Q: The target is a DUF5675 domain-containing protein from a viral metagenome.

Target sequence: MNLVILNRYETSKFGTFSRLYTLSPNIFECFALELPWKGNQQNISCIPKDEYEVMFSYSPHFGRVYRVLNVPNRSNILIHSGNYGGDKSQGLISDTYGCILLGRKIGYLHNQKAILLSKFAISDFVKSLNEESFKLIINEVY

Starting binder: MSEEILKRIEEILAYLRKNLDEKDNPQQFERLERLRKKAKEGKMSKSDMELFGLFMQFEEFLKRQQ

Computed backbone of the complex, before any changes:
């Protein structure tokens, strides 16, 4: 079984920022961005910290992606490309309804904290896993 | 503290040698050997300590698969 660890280190109205690590089959590292925690509310919240099975999949919109399985009361939670994970109730931009975004860098776009070089990070991440399934462990290290 | 960290790295290496094929998993062994060297020399950085913590989680994960 392959292993990926996501360590959430900062959360705010701009989203939940993490370091992501592939430990098997290959070693890889990047940043991740999710929505703020809002009690696992559909379309509004990042998903609960837990362990999940994750499978390679295809999205008509995003192409090659990973799908996080068996998230309580959520469906279609993906790992895909995007730049923003901001709290929409505070007027901030978001590219996600609960999915995990990856990027090579943290920075700013249009005066909002964002994740950058996202398509490159997704490509590298998918390659590091050989398109194979994995266990995802989400930790909080605040 | 450095001696305890080195002992743990060596235990993880021994466990991985028994439970993973090094030919199929070269990156994990390469990174652990570098951590072992840095721990021996007392040169573990903050990022090295983070990676050490990740390998402890990896060992625990593999043990649960057994």
């Amino acid at each position: 079984m392959n292993l990926v660890i996501l360590n959430r280190y900062e959360t705010s109205k701009f989203g939940t920022f993490s370091r992501l690590y592939t430990l098997s089959p290959n070693i890889f590292e990047c940043f991740a961005l999710e929505l703020p925690w809002k009690g696992n509310q559909q379309n509004i919240s990042c998903i609960p910290k837990d362990e999940y099975e994750v499978m390679f999949s295809y999205s008509p919109h995003f192409g090659r992606v990973y799908r996080v399985l068996n998230v309580p009361n959520r469906s279609n939670i993906l790992i895909h490309s995007g730049n923003y994970g901001g709290d929409k109730s505070q007027g901030l931009i978001s590219d996600t309804y609960g999915c995990i975004l990856l990027g090579r860098k943290i920075g700013y776009l249009h005066n909002q904290k964002a994740i950058l070089l996202s398509k490159f990070a997704i490509s590298d991440f998918v390659k590091s896993l050989n398109e194979e399934s994995f266990k995802l462990i989400i930790n909080e290290v605040y | 503290m450095s001696e305890e960290i080195l002992k743990r790295i060596e235990e993880i290496l021994a466990y991985l040698r028994k439970n993973l094929d090094e030919k199929d998993n070269p990156q994990q062994f390469e990174r652990l050997e570098r951590l072992r060297k840095k721990a021996k020399e007392g040169k573990m950085s903050k990022s090295d300590m983070e990676l050490f913590g990740l390998f402890m989680q990896f060992e625990e994960f593999l043990k649960r698969q057994q």

A: All structures and binding outcomes here are computed predictions, not measurements.

Q: Is predicted binding worse or better with Phe61Arg in the binder?

A: Far worse, so the starting design remains the incumbent. Phe61, on helix 3, rests against the target's Met1, Leu3 and Lys135, whereas the arginine mutant has no reliable placement. A charged group probably suits this largely nonpolar patch poorly, especially beside a lysine.

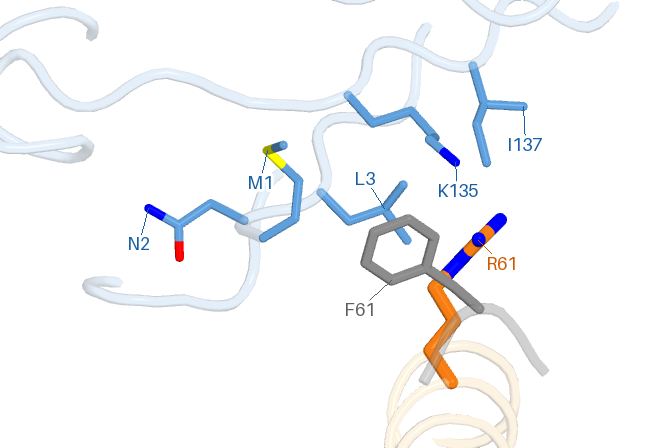
Phe61Arg, with the old side chain gray, the new one orange, and target Met1, Asn2, Leu3, Lys135 and Ile137 blue. Throughout, dashed lines are the polar contacts of just the one model drawn; the text goes by what most predictions agree on, which may be fewer bonds.

Q: Could Gln27Ser, on helix 2, boost affinity?

A: No, predicted binding falls sharply. Serine keeps glutamine's packing and backbone hydrogen bond with target Ile27 but loses target Asn26. It may be too short to span both loop residues.

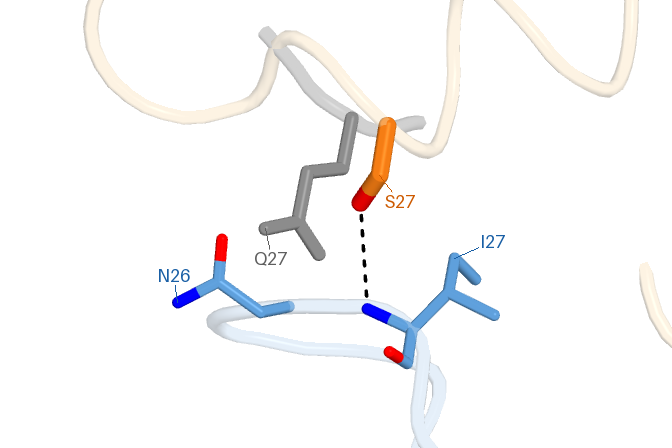
Gln27Ser beside target Asn26 and Ile27.

Q: Would Leu51Arg be preferred over the incumbent?

A: Yes, it is predicted to bind better and becomes the incumbent. Leu51, on helix 3, has no steady target contact, while arginine forms a salt bridge with target Glu29. Binder Arg31 gains a bridge to the same glutamate, suggesting that this site welcomes positive charge.

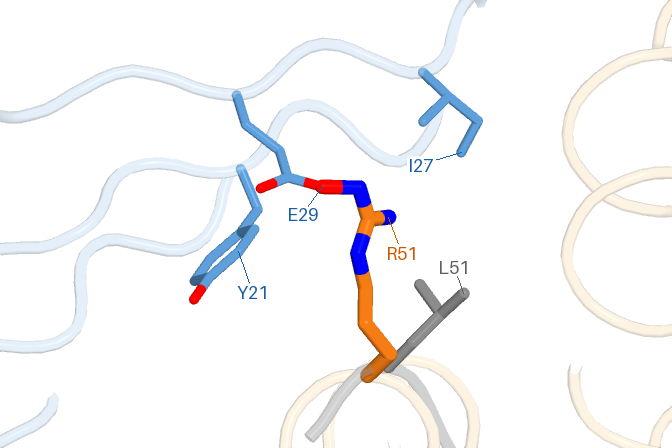
Leu51Arg near target Tyr21, Ile27 and Glu29.

Q: Is binding worse or better with Arg64Leu?

A: Worse, by prediction. Arg64, late in helix 3, makes a salt bridge with target Glu51. Uncharged leucine cannot replace it and finds no lasting contact of its own.

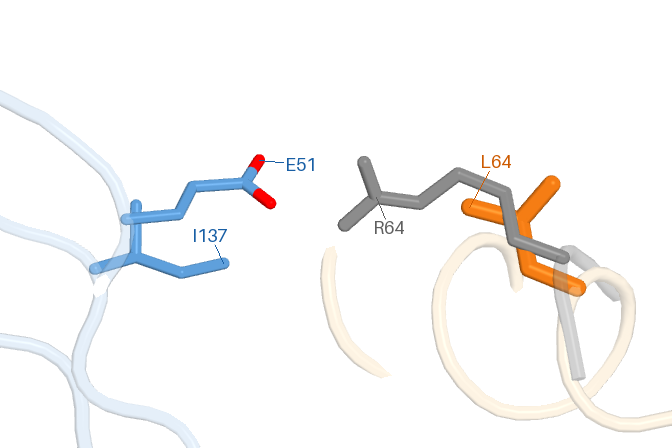
Arg64Leu near target Glu51 and Ile137.

Q: Could Phe61Leu strengthen binding?

A: No, it is expected to weaken it. Leucine still meets target Met1, Leu3 and Lys135 but lacks the incumbent's contact with Asn2, and binder Phe58 loses target Leu23. The smaller side chain seems to fill this patch less well.

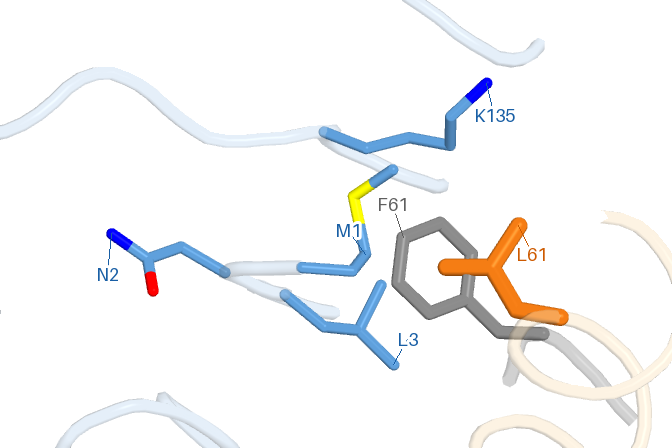
Phe61Leu with target Met1, Asn2, Leu3 and Lys135.

Q: Would a mutant with both Leu54Gly and Gln57Ile, on helix 3, be preferred?

A: Yes, modelled binding improves, and both mutations carry forward. Leu54 lies against target Ile5, Tyr21 and Leu23, whereas glycine only grazes Ile5 and Leu23. Ile57 keeps glutamine's contact with target Ile5 but drops its hydrogen bond to Asn139. Meanwhile, binder Glu50 gains packing against target Asn7, and binder Phe55 against target Leu23. Those gains may outweigh the losses, but neither mutation can be credited alone.

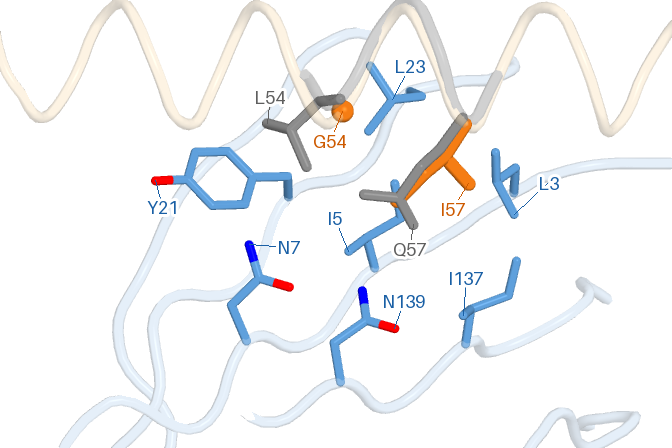
Leu54Gly and Gln57Ile among target Ile5, Asn7, Tyr21, Leu23 and Asn139.

Q: Does Glu50Ile make binding worse or better?

A: Much worse in the prediction. From helix 3, Glu50 hydrogen-bonds to target Asn7 and Tyr21, forms a salt bridge with Arg19, and packs against all three. Isoleucine, with no polar group, keeps only the packing against Tyr21.

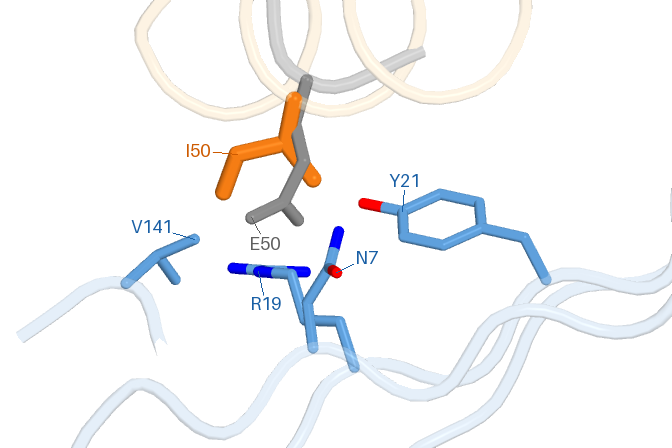
Glu50Ile near target Asn7, Arg19 and Tyr21.

Q: Could Glu50Lys raise affinity?

A: No, computed binding drops steeply, and no convincing bound arrangement emerges. Replacing the acid that pairs with target Arg19 by a positive charge plausibly turns attraction into repulsion.

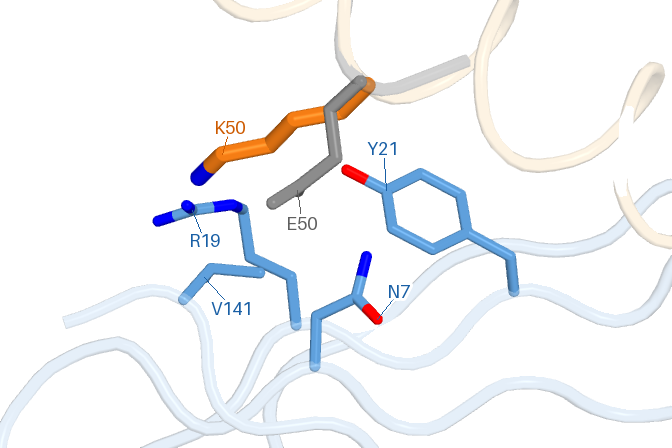
Glu50Lys laid onto the incumbent's pose, near target Asn7, Arg19 and Tyr21.

Q: Would Phe61Tyr engage the target better than the incumbent?

A: No, the incumbent is predicted to bind far better. Tyrosine retains target Met1 and Lys135 but loses Asn2 and Leu3, and binder Gln28 slips off target Ile27. The added hydroxyl may stop the ring from seating as phenylalanine does.

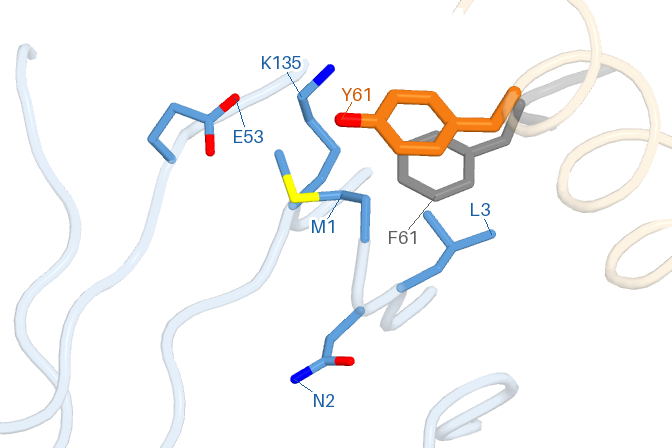
Phe61Tyr with target Met1, Asn2, Leu3, Glu53 and Lys135.

Q: Is binding worse or better with Phe55Trp, on helix 3?

A: Worse, as modelled. Tryptophan keeps the contact with target Leu23 and adds Ile27. However, binder Gln28 loses target Ile27, and binder Arg31 trades its salt bridge with target Glu29 for packing against Ile27. The larger ring apparently disturbs its neighbors.

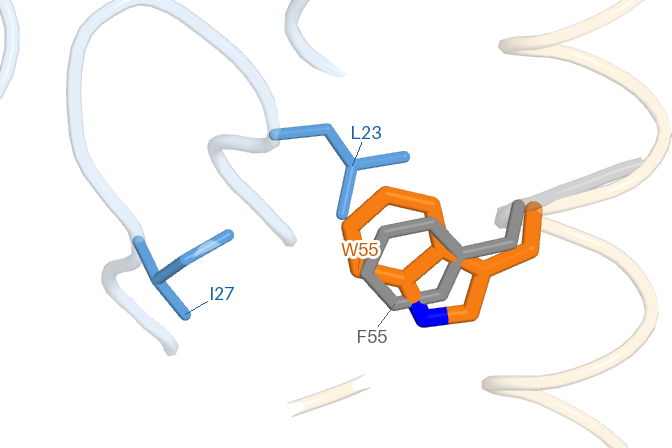
Phe55Trp beside target Leu23 and Ile27.

Q: Could Gln28Met together with Gln65Arg boost binding?

A: No, predicted binding is far weaker, and the binder sits differently. Gln28, on helix 2, hydrogen-bonds to the target backbone at Leu23 and Pro25 and touches Ile27; methionine meets target Val141 instead. Gln65, on helix 3, only brushes target Met1, while arginine contacts target Tyr21, Leu23 and Ile27, hydrogen-bonds to the Thr22 backbone and pairs with Glu29. New contacts need not repay the loss of the old arrangement, and either mutation could be responsible.

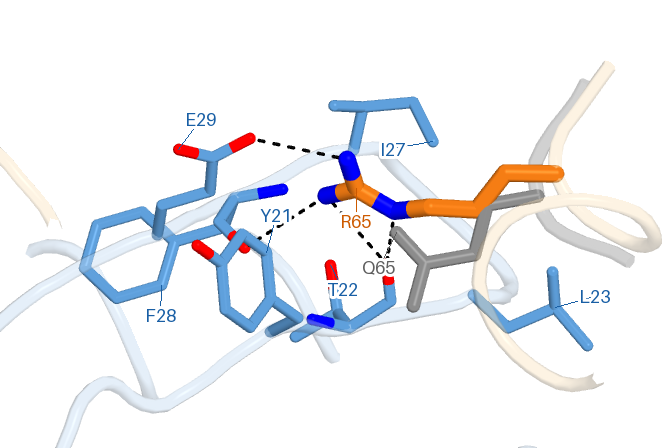
Gln65Arg with the old binder laid onto the new pose, near target Tyr21, Thr22, Leu23, Ile27 and Glu29.

Q: Would Gln27Leu plus Ile57Tyr be favored over the incumbent?

A: No, the mutant is predicted to bind far worse, with no dependable placement. Leucine's side chain cannot replace Gln27's hydrogen bond to the target Ile27 backbone, and tyrosine may be too bulky where Ile57 meets target Ile5. The two effects cannot be separated.

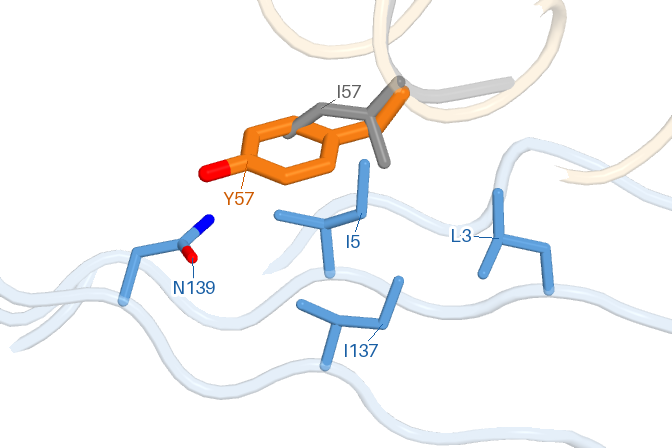
Ile57Tyr laid onto the incumbent's pose, near target Leu3, Ile5, Ile137 and Asn139.

Q: Is binding worse or better with Arg31Glu, on helix 2?

A: It is expected to be much worse. The salt bridge to target Glu29 disappears, and glutamate finds no steady partner. Binder Arg51 and Gln28 also lose packing against target Glu29 and Ile27, respectively, although binder Gln27 gains a hydrogen bond to target Asn26. Repulsion between the two acids is a likely cause.

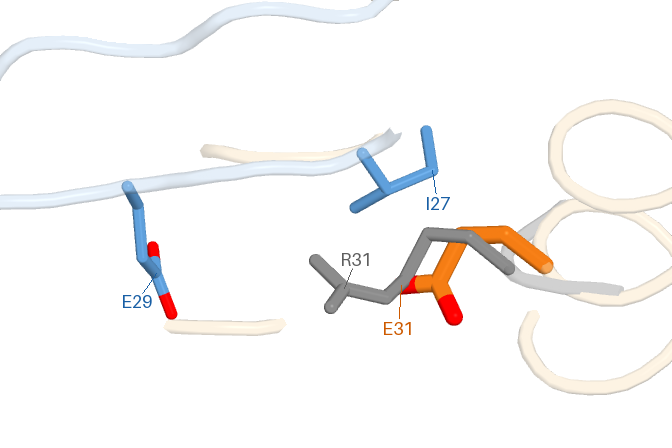
Arg31Glu near target Ile27 and Glu29.

Q: Could Gln27Asn improve affinity?

A: No, modelled binding falls a long way. The shorter amide still touches target Ile27 but loses the backbone hydrogen bond and the Asn26 contact. Binder Glu50 also lets go of target Asn7. Reach appears to matter as well as polarity.

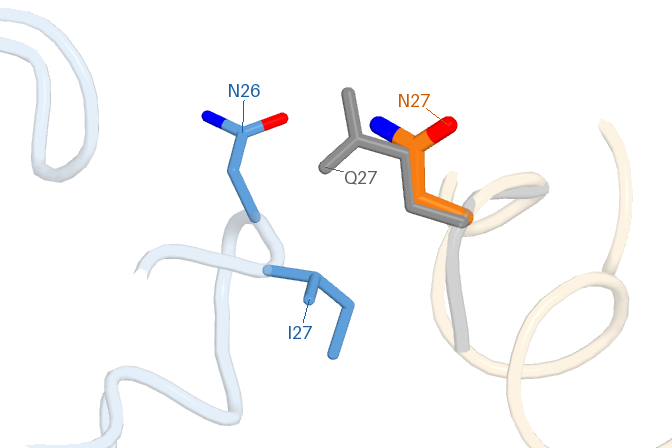
Gln27Asn beside target Asn26 and Ile27.

Q: Would Arg31Gly with Gly54Lys be preferred?

A: No, the incumbent is predicted to bind far better, and the mutant cannot be placed reliably. Glycine removes the side chain that pairs with target Glu29, while lysine may crowd target Ile5. Either could contribute.

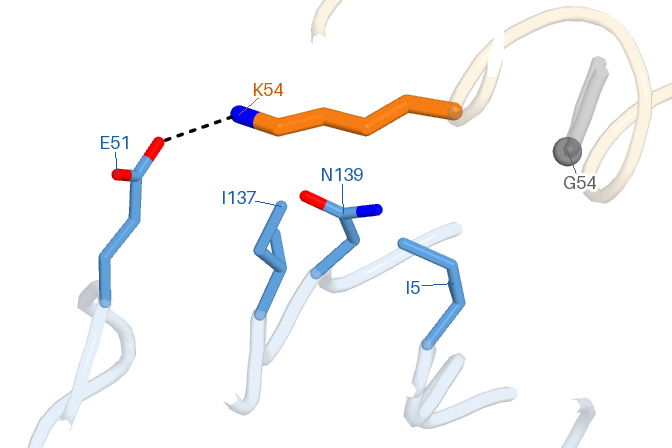
Gly54Lys with target Ile5, Glu51, Ile137 and Asn139.

Q: Is binding worse or better with Gln27Ile and Ile57Gly?

A: Much worse as computed, with no clear binding mode. The pair removes both the amide that bonds to target Ile27 and the side chain that covers target Ile5, so neither loss is isolated.

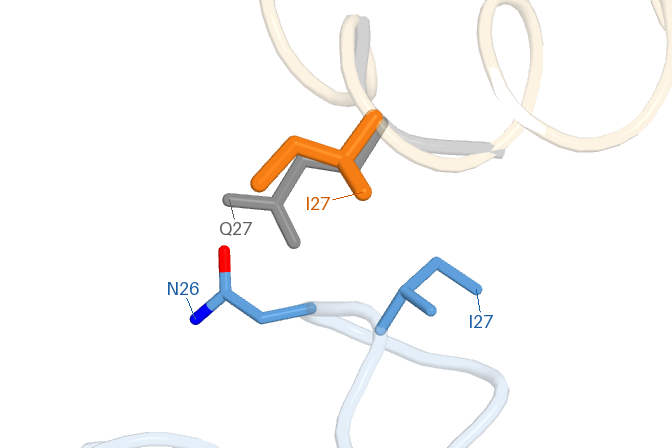
Gln27Ile laid onto the incumbent's pose, beside target Asn26 and Ile27.

Q: Could Phe58Met, on helix 3, boost binding?

A: No, predicted binding drops heavily, and the placement becomes uncertain. Phe58 nestles against target Leu3, Leu23 and Ser24. Flexible methionine probably cannot reproduce that broad, rigid surface.

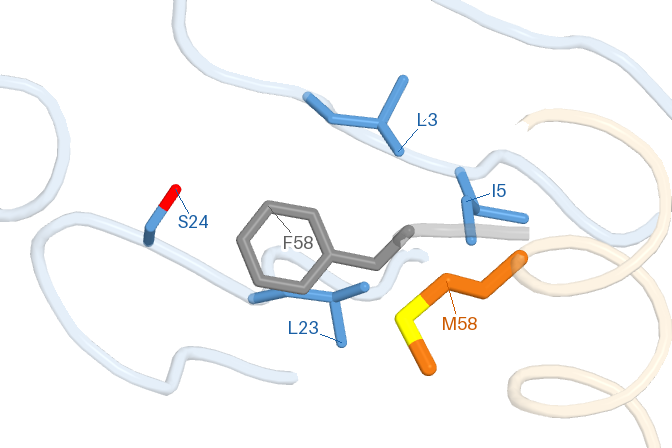
Phe58Met with target Leu3, Ile5, Leu23 and Ser24.

Q: Would Gln27Val be favored over the incumbent?

A: No, it is expected to bind far worse and has no trustworthy bound structure. Valine lacks both the length and the amide with which glutamine engages target Asn26 and Ile27.

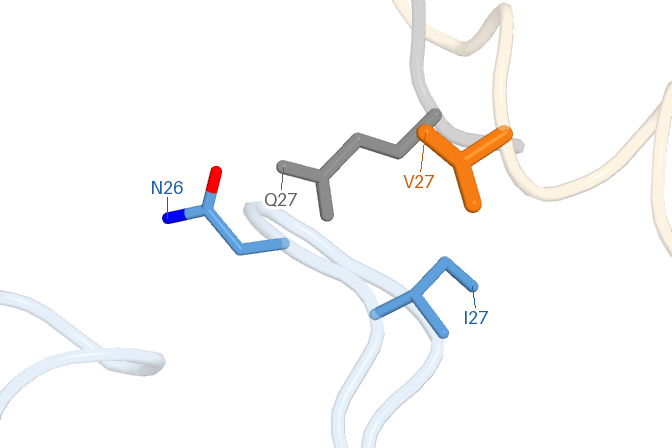
Gln27Val laid onto the incumbent's pose, beside target Asn26 and Ile27.

Q: Is binding worse or better with Gly54Asn?

A: Better, by prediction, making this mutant the incumbent. Where glycine only skims the target, asparagine packs against Ile5, Tyr21 and Leu23 and hydrogen-bonds to Asn7. Regaining the original leucine's contacts while adding a polar bond may explain the gain.

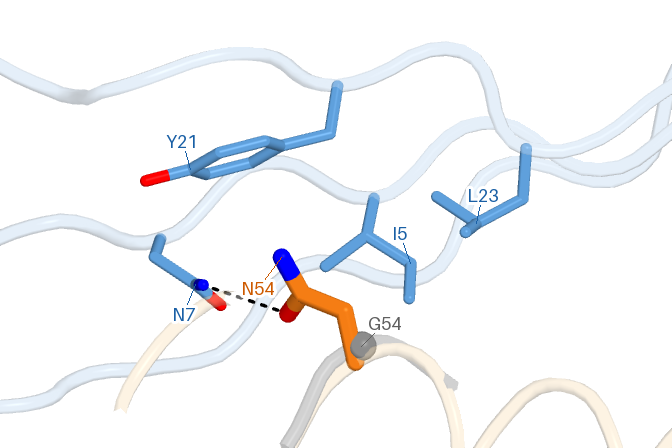
Gly54Asn among target Ile5, Asn7, Tyr21 and Leu23.

Q: Which design is best overall?

A: The one carrying Leu51Arg, Leu54Asn and Gln57Ile. It is predicted to bind far better than the start, with a confidently modelled interface.

Final binder: MSEEILKRIEEILAYLRKNLDEKDNPQQFERLERLRKKAKEGKMSKSDMERFGNFMIFEEFLKRQQ

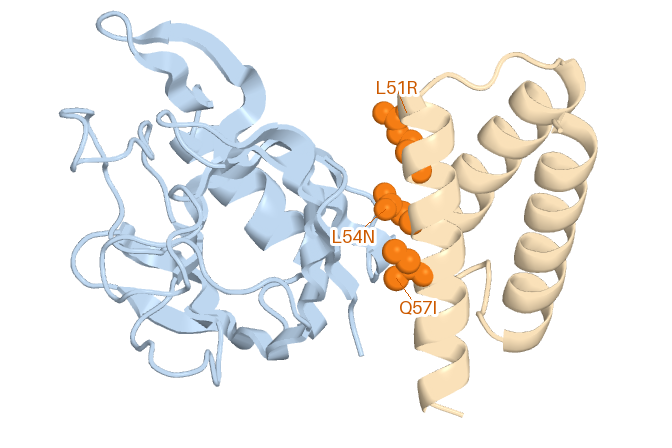
The final complex, with the target pale blue, the binder pale orange, and side chains that differ from the start as orange spheres.

Q: What does this target want from a binder?

A: The predictions favor nonpolar packing bordered by well-matched polar groups. On the binder's helix 3, Phe55, Ile57, Phe58 and Phe61 cover target Leu3, Ile5 and Leu23, while binder Asn54 combines packing with a hydrogen bond to target Asn7. On helix 2, Gln27 and Gln28 bond to the target backbone. Charges should be complementary: binder Glu50 with target Arg19, binder Arg31 and Arg51 with target Glu29, and binder Arg64 with target Glu51.

The predictions disfavor removing or reversing those charges, shortening binder Gln27, or enlarging binder Phe55. At binder positions 58 and 61, even chemically similar replacements fall short of phenylalanine, which suggests that shape matters as well as hydrophobicity.